Designing an antibody against the response regulator YesN

How can a binder cover a hydrophobic patch while satisfying the charges around it? This largely helical site on YesN, a two-component response regulator from Paenibacillus, sets leucines and a tyrosine among lysines, glutamates and an arginine. Burying nonpolar surface is generally favorable, but taking water away from a charge is costly unless a polar partner replaces it.

The target, possibly a single domain of the protein: MTDETFVQYRIKKRMEKAKKLLAIPHYKITDISFEVGYADHPHFTKTFKKVTGRTPSEYRELLGIE

The starting antibody Fv: VH: QVQLQESGPGLVKPSETLSLTCTVSGGSISNSNFAWGWIRQPPGKGLEWIGSILYSGTTYYNPSLKSRVTISVDTSKNQFSLKMNSMTAADTAVYYCARQRALLLADSGGYSLTPLEYWGQGTLVTVSS VL: QSALTQPPSVSGAPGQRVAISCTGSSANIGAGSPVHWYQQLPRTAPKLLIYGRKRRASGVPDRFSGSQSGTSASLVITGLQPEDEADYFCQSYDRRLNSQVFGTGTKVTVL

Here is the predicted structure of the unmutated complex.
Amino acid sequence: MTDETFVQYRIKKRMEKAKKLLAIPHYKITDISFEVGYADHPHFTKTFKKVTGRTPSEYRELLGIE
Amino acid sequence: QVQLQESGPGLVKPSETLSLTCTVSGGSISNSNFAWGWIRQPPGKGLEWIGSILYSGTTYYNPSLKSRVTISVDTSKNQFSLKMNSMTAADTAVYYCARQRALLLADSGGYSLTPLEYWGQGTLVTVSS
Amino acid sequence: QSALTQPPSVSGAPGQRVAISCTGSSANIGAGSPVHWYQQLPRTAPKLLIYGRKRRASGVPDRFSGSQSGTSASLVITGLQPEDEADYFCQSYDRRLNSQVFGTGTKVTVL
Repeated sequence: MTDETFVQYRIKKRMEKAKKLLAIPHYKITDISFEVGYADHPHFTKTFKKVTGRTPSEYRELLGIE
Repeated sequence: QVQLQESGPGLVKPSETLSLTCTVSGGSISNSNFAWGWIRQPPGKGLEWIGSILYSGTTYYNPSLKSRVTISVDTSKNQFSLKMNSMTAADTAVYYCARQRALLLADSGGYSLTPLEYWGQGTLVTVSS
Repeated sequence: QSALTQPPSVSGAPGQRVAISCTGSSANIGAGSPVHWYQQLPRTAPKLLIYGRKRRASGVPDRFSGSQSGTSASLVITGLQPEDEADYFCQSYDRRLNSQVFGTGTKVTVL
């Protein structure tokens, strides 16, 4: 397994954790970003959108929560 | 651009099994963000969700149809399929495949499998007695 | 039968406003499950129109808007156009049925 494969796997795991946290009402997206290992909120948002096709706030709208 | 195309016979005899396949292009069926579903619409009537399958092989079925429906996935062909046993005239409908969101519900471990973001064009299945 | 009820038809002249209700229960819309809306043009597949109560899908004009409150949701079309003549279906998740449920459908006629 290459270093690039491990990086992609880690990103996928972080984004799966982010989805679970986004399903919790009232959990701030900035706190979720930090919890899953991103100090840079815009980088988290861009990565989440690349992986899921939606920004974290759009994903939360699909769930019907704020 | 994800595209979905239904294929299978347009005519099924009563009591026999319907078998349909949906071919996915422009995206991988093995994506954890999505679920893959079957919906039907009798002519001139409304929409009925039949069931859905996750990339993992986990299935969810409409309780009213569950006893006679099987949905499966073939990741090597980027396809998923519907089998429906014991067809009757009431099962005459346009059958659609669709890509859904797989949204994990808090605390339940279940999924909200909505919205249906992309639909196939549909295939009419007639059950002729 | 269906857990979500819509009027069978609504009509309006070009430029007018029409509203389509989607009435559910405490098990679906009333439990906070978001409502999605689909447009089905004649002899075509349904297409996602509104998701997550109020978000427009890509390419959907801003004359379409959705809202959700209590056990009901509404789709509003302002500035009605001839190309809006179609069937419209709401959808939500029902926690009691553990199932996705569609509304009964509404035909919009442009006079």

All structures and binding effects here are model predictions, not experimental findings. Antibody residues are marked heavy or light, and unmarked residues belong to the target. Numbering runs sequentially along each chain rather than following an antibody scheme.

In the starting model, the heavy CDR-H3 loop lies against target Y59, L62 and L63, while CDR-H1 hydrogen-bonds to E16 and K19. The light chain meets R54 and the stretch from E61 to G64. Each round modifies the incumbent, the best design so far, and is judged against it.

1. Problem: Is predicted binding up, down or flat after heavy L103V? Solution: Down. The CDR-H3 leucine rests against target Y59, L62 and L63, and the valine variant cannot be placed reliably on the target. Valine is shorter and branches closer to the backbone, so it may fit less well in this version of the loop. The starting design stays.

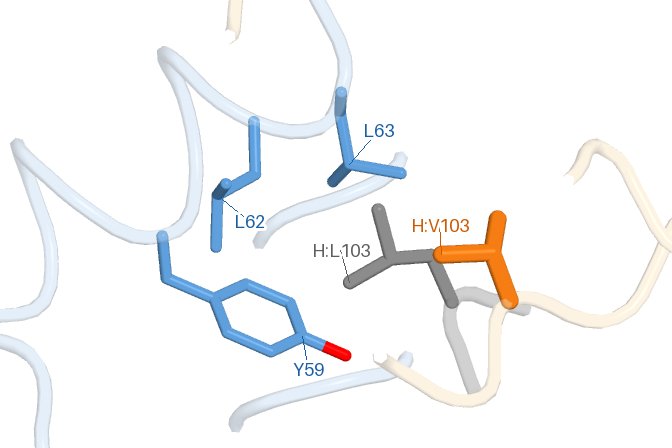
Heavy L103V is overlaid on the earlier pose, with the old side chain in gray, the new one in orange and target Y59, L62 and L63 in blue. In every panel, a dashed line is a polar contact in that particular model; the text counts only contacts that most of the models share.

2. Problem: How do heavy N33D, heavy E117P and light P34I alter the modelled interaction? Solution: They diminish it. Heavy N33 hydrogen-bonds to K19 and the V51 backbone, heavy E117 forms a salt bridge with R54, and light P34 touches L63 and G64. Aspartate lacks asparagine's side-chain hydrogen-bond donor, and proline cannot form a salt bridge. Either loss could matter, but the variant's pose is uncertain and the effects cannot be separated. All three are dropped.

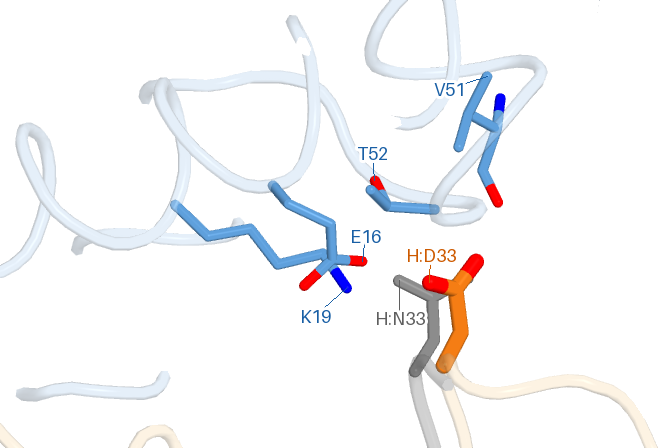
Heavy N33D is overlaid on the earlier pose beside target E16, K19, V51 and T52.

3. Problem: Do heavy N33S, heavy R101G and light R55F improve or worsen predicted binding? Solution: They worsen it. In the incumbent, heavy R101 hydrogen-bonds to the T52 backbone and touches L62, while light R55 lies against E61. Glycine removes a side chain and may loosen CDR-H3, and serine may be too short to reach the partners of heavy N33. No dependable pose emerges to check these ideas, and the incumbent stands.

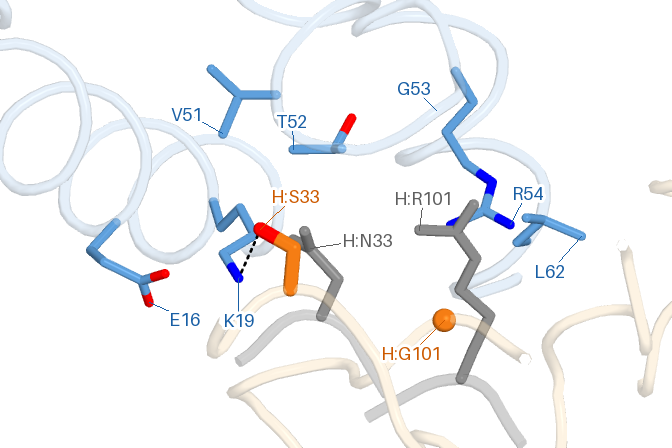
Heavy N33S and R101G appear with target residues including K19, V51, T52, R54 and L62.

4. Problem: What affinity change is expected from heavy S32Y, heavy N33F and light G32S? Solution: A decrease. Heavy S32 hydrogen-bonds to E16 beside the polar contacts of heavy N33, whereas light G32 has no lasting target contact. Two aromatic rings may crowd this polar edge, and phenylalanine cannot reproduce the asparagine's side-chain hydrogen bonds. The new contacts are unresolved, and the set is discarded.

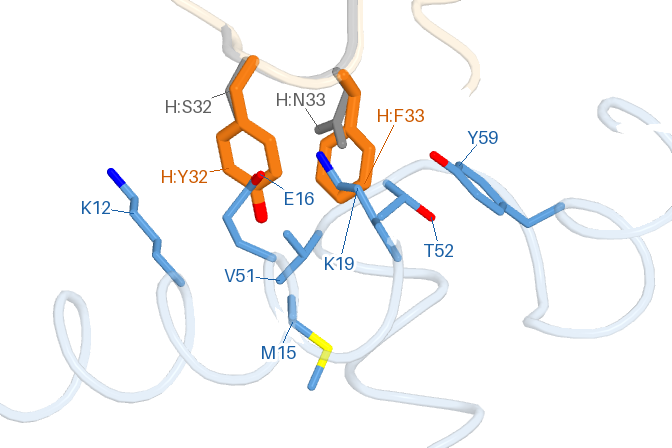
Heavy S32Y and N33F are overlaid on the earlier pose near target E16, K19, V51 and T52.

5. Problem: Is light R55Y predicted to be enhancing, neutral or detrimental? Solution: Detrimental. This CDR-L2 arginine lies against E61. Tyrosine replaces a flexible, positive side chain with a neutral ring, which the present interface may not accommodate. Without a reliable pose the cause stays open, and the arginine remains.

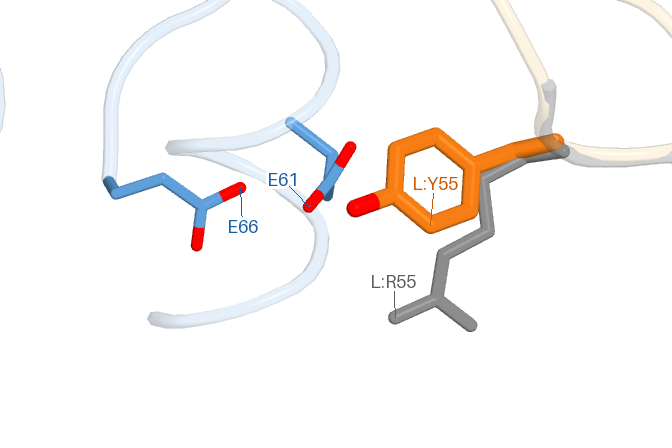
Light R55Y is overlaid on the earlier pose beside target E61 and E66.

6. Problem: Does heavy R101F send computed binding up or down, or leave it flat? Solution: Down. Heavy R101 sits near the like-charged target R54, so phenylalanine would remove a possible repulsion. However, the arginine also hydrogen-bonds to the T52 backbone and touches L62, and a ring may not repay those contacts in these surroundings. The variant has no trustworthy placement and is set aside.

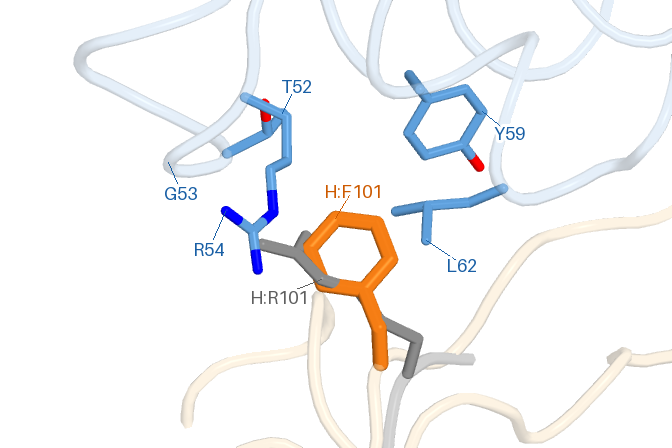
Heavy R101F appears with target T52, G53, R54, Y59 and L62.

7. Problem: What do heavy P115V and light P34V do to the predicted interaction? Solution: They weaken it. Heavy P115 touches L62, and light P34 touches L63 and G64. Valine is also nonpolar but lacks the ring that restrains proline's backbone, so loop shape may be at issue. The variant's pose is too uncertain to say, and the starting design remains the incumbent.

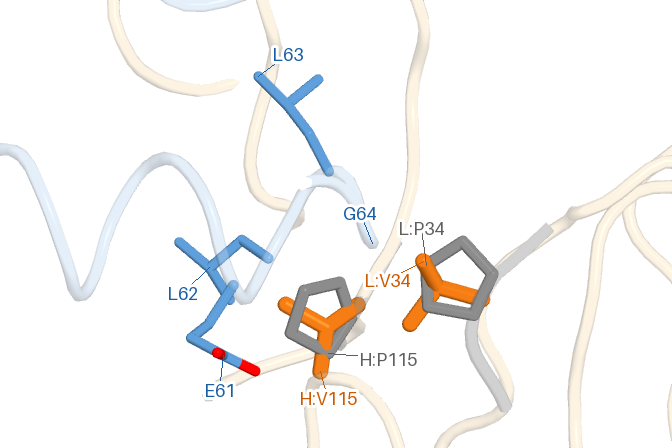
Light P34V and heavy P115V are overlaid on the earlier pose beside target E61, L62, L63 and G64.

8. Problem: Can you tell whether heavy L104M and P115Y improve or worsen modelled binding? Solution: They improve it. Where heavy L104 touches only K20, methionine lies along both K19 and K20, and its backbone hydrogen-bonds to Y59. A flexible nonpolar chain plausibly suits the hydrocarbon stems of lysines. Heavy Y115 keeps the proline's contact with L62 and adds a hydrogen bond to R54. Nearby, light R55 gains a salt bridge with E58, light P34 shifts from L63 to L62, heavy R101 leaves L62, and heavy E117 loses its salt bridge with R54. Neither substitution can take sole credit, and both enter the new incumbent.

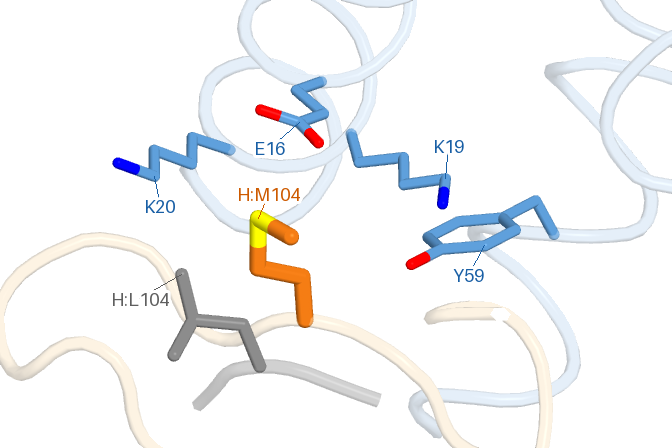
Heavy L104M appears with target E16, K19, K20 and Y59.

9. Problem: What is the expected affinity change for heavy L103V on this incumbent? Solution: A large decrease. The leucine still meets Y59, L62 and L63, and the valine variant again has no well-defined pose. As in round 1, the loop may depend on leucine's longer reach with its current neighbors. The leucine stays.

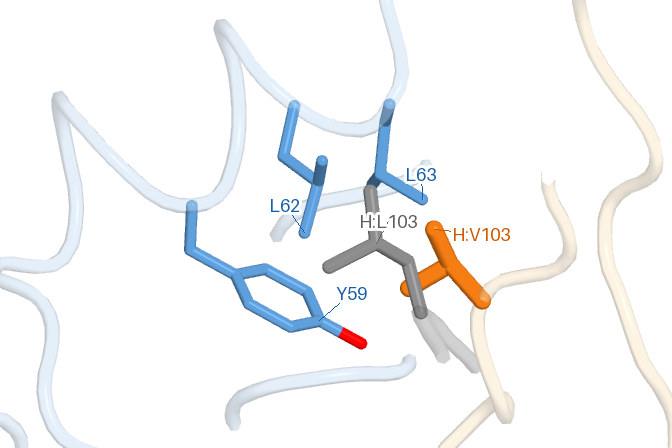
Heavy L103V appears with target Y59, L62 and L63.

10. Problem: Would you now classify the predicted effect of heavy R101F as enhancing, neutral or detrimental? Solution: Enhancing. The hydrogen bond to the T52 backbone goes, but so does the positive charge beside R54, and the ring settles against R54, Y59 and L62. Target R54 also regains its salt bridge with heavy E117 and picks up a hydrogen bond with light Y51. Only heavy M104 and Y115 distinguish this background from that of round 6, so that pair apparently creates a setting that suits the ring. Heavy F101 is carried forward.

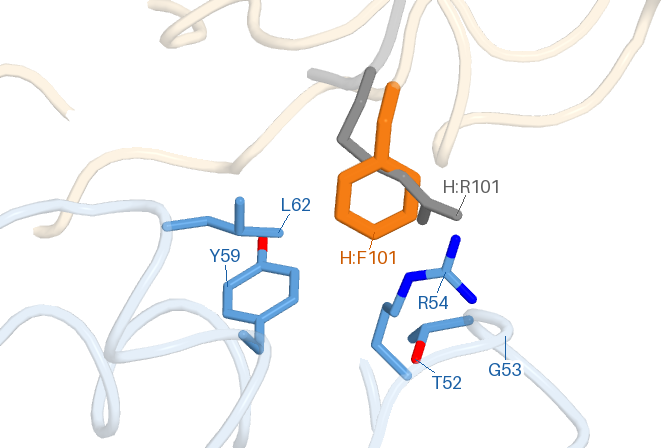
Heavy R101F is shown among target T52, G53, R54, Y59 and L62.

11. Problem: Is modelled binding up, down or flat after heavy L103F and A106M? Solution: Sharply down. Heavy L103 occupies the patch formed by Y59, L62 and L63, and heavy A106 sits against A23. Both replacements are nonpolar but larger, so crowding is a reasonable guess, although no reliable structure confirms it. Neither is kept.

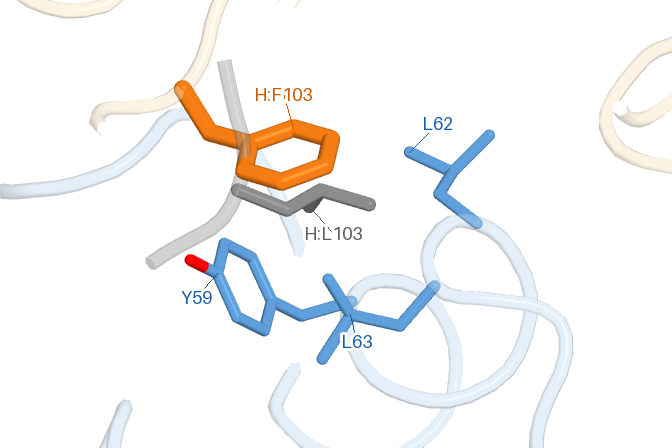
Heavy L103F appears with target Y59, L62 and L63.

12. Problem: How do heavy M104P and A106F alter the computed interaction? Solution: They greatly diminish it. Heavy M104 lies along K19 and K20 and bonds to Y59 through its backbone. Proline has less reach, constrains the backbone and lacks an amide hydrogen, while phenylalanine adds bulk where alanine meets A23. Either could disturb the loop, but the new contacts cannot be established. The incumbent holds.

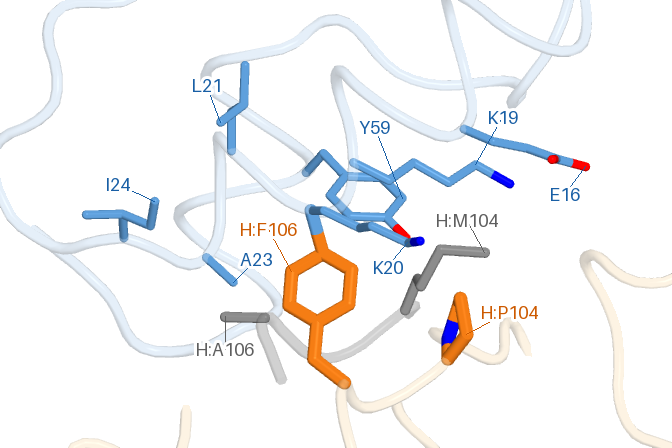
Heavy M104P and A106F appear with target residues including K19, K20, A23 and Y59.

13. Problem: Do heavy L105I and light G52S make predicted binding better or worse? Solution: Much worse. Heavy L105 only grazes K20, A23 and L63, and light G52 just brushes L62. Such faint contacts do not explain the loss, and the variant's placement is uncertain. Branching near the backbone or replacing a glycine might change loop shape. Both substitutions are dropped.

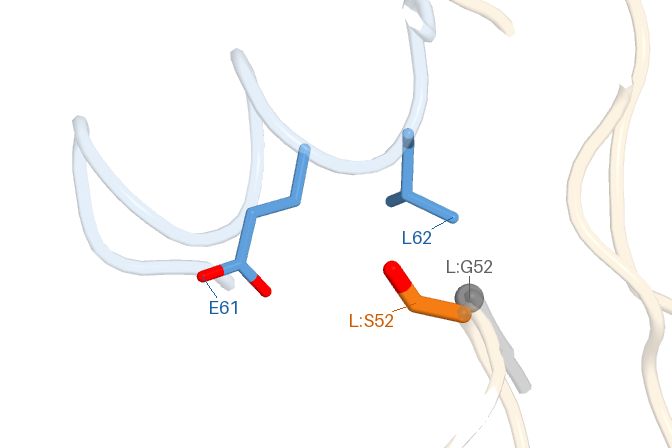
Light G52S appears with target E61 and L62.

14. Problem: What affinity change is expected from heavy L103V, heavy Y115F and light R55Y together? Solution: A large increase. Heavy V103 retains the leucine's contacts with Y59, L62 and L63. Heavy F115 gives up the hydrogen bond to R54 but rests against both R54 and L62. Light Y55 trades salt bridges with E58 and E61 for packing against both and a hydrogen bond to E61. In addition, heavy T114 reaches L62 and light Y51 hydrogen-bonds to E58. Heavy L103V and light R55Y each lose when tried alone on earlier incumbents, which suggests that their fit depends on the surrounding residues. No single substitution is isolated here, and all three join the incumbent.

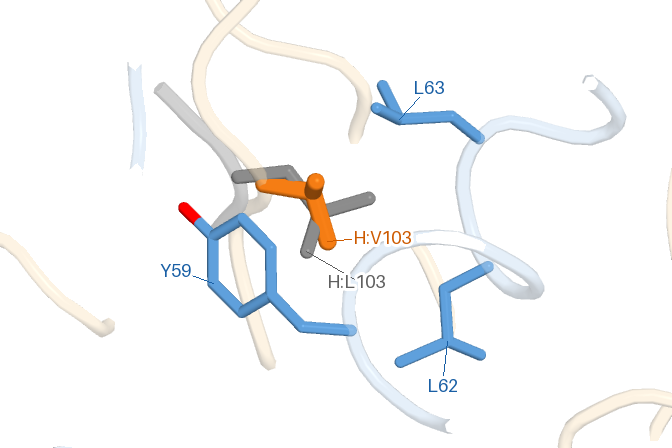
Heavy L103V is shown beside target Y59, L62 and L63.

15. Problem: Is the predicted effect of heavy D107G with light Y93L enhancing, neutral or detrimental? Solution: Enhancing. Neither position, in CDR-H3 and CDR-L3 respectively, holds a lasting target contact before or after. Nearby, however, light R95 gains a hydrogen bond to the L63 backbone. The benefit may therefore be indirect, through loop shape or flexibility. Both substitutions are kept.

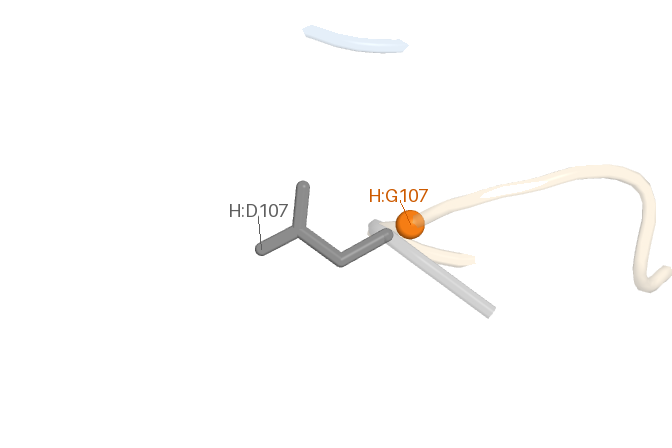
Heavy D107G is shown with no target residue close enough to draw.

The design from round 15 is the best overall, with a confidently modelled interface and far better predicted binding than the start. It carries heavy R101F, L103V, L104M, D107G and P115F, plus light R55Y and Y93L.

Its sequence: VH: QVQLQESGPGLVKPSETLSLTCTVSGGSISNSNFAWGWIRQPPGKGLEWIGSILYSGTTYYNPSLKSRVTISVDTSKNQFSLKMNSMTAADTAVYYCARQFAVMLAGSGGYSLTFLEYWGQGTLVTVSS VL: QSALTQPPSVSGAPGQRVAISCTGSSANIGAGSPVHWYQQLPRTAPKLLIYGRKYRASGVPDRFSGSQSGTSASLVITGLQPEDEADYFCQSLDRRLNSQVFGTGTKVTVL

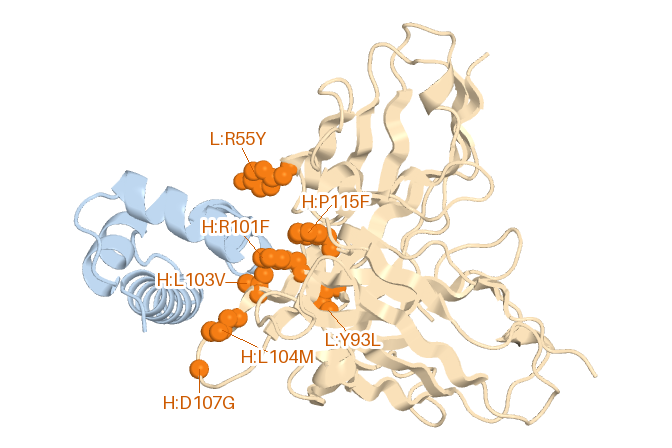
The whole final complex shows the target in pale blue, the binder in pale orange and the side chains that differ from the start as orange spheres.

For this target, the predictions favor a nonpolar CDR-H3 center. Phenylalanines at heavy 101 and 115 both cover R54 and L62, a compact aliphatic residue at heavy 103 meets Y59, L62 and L63, and methionine at heavy 104 lies along K19 and K20 while its backbone bonds to Y59.

Around that center, they favor polar partners for the target's charges: heavy S32 and N33 for E16 and K19, heavy E117 for R54, light Y51 for R54 and E58, light Y55 for E61, and light R53 for E66.

They disfavor the variants that replace heavy N33 or light P34, enlarge heavy 103 or 106, put proline at heavy 104 or 117, or alter heavy L105 and light G52, although all of these warnings come from combined substitutions. They also caution against transplanting residues without their neighbors: heavy F101, heavy V103 and light Y55 all belong to the best design, yet each lowers predicted binding when placed alone in the starting antibody.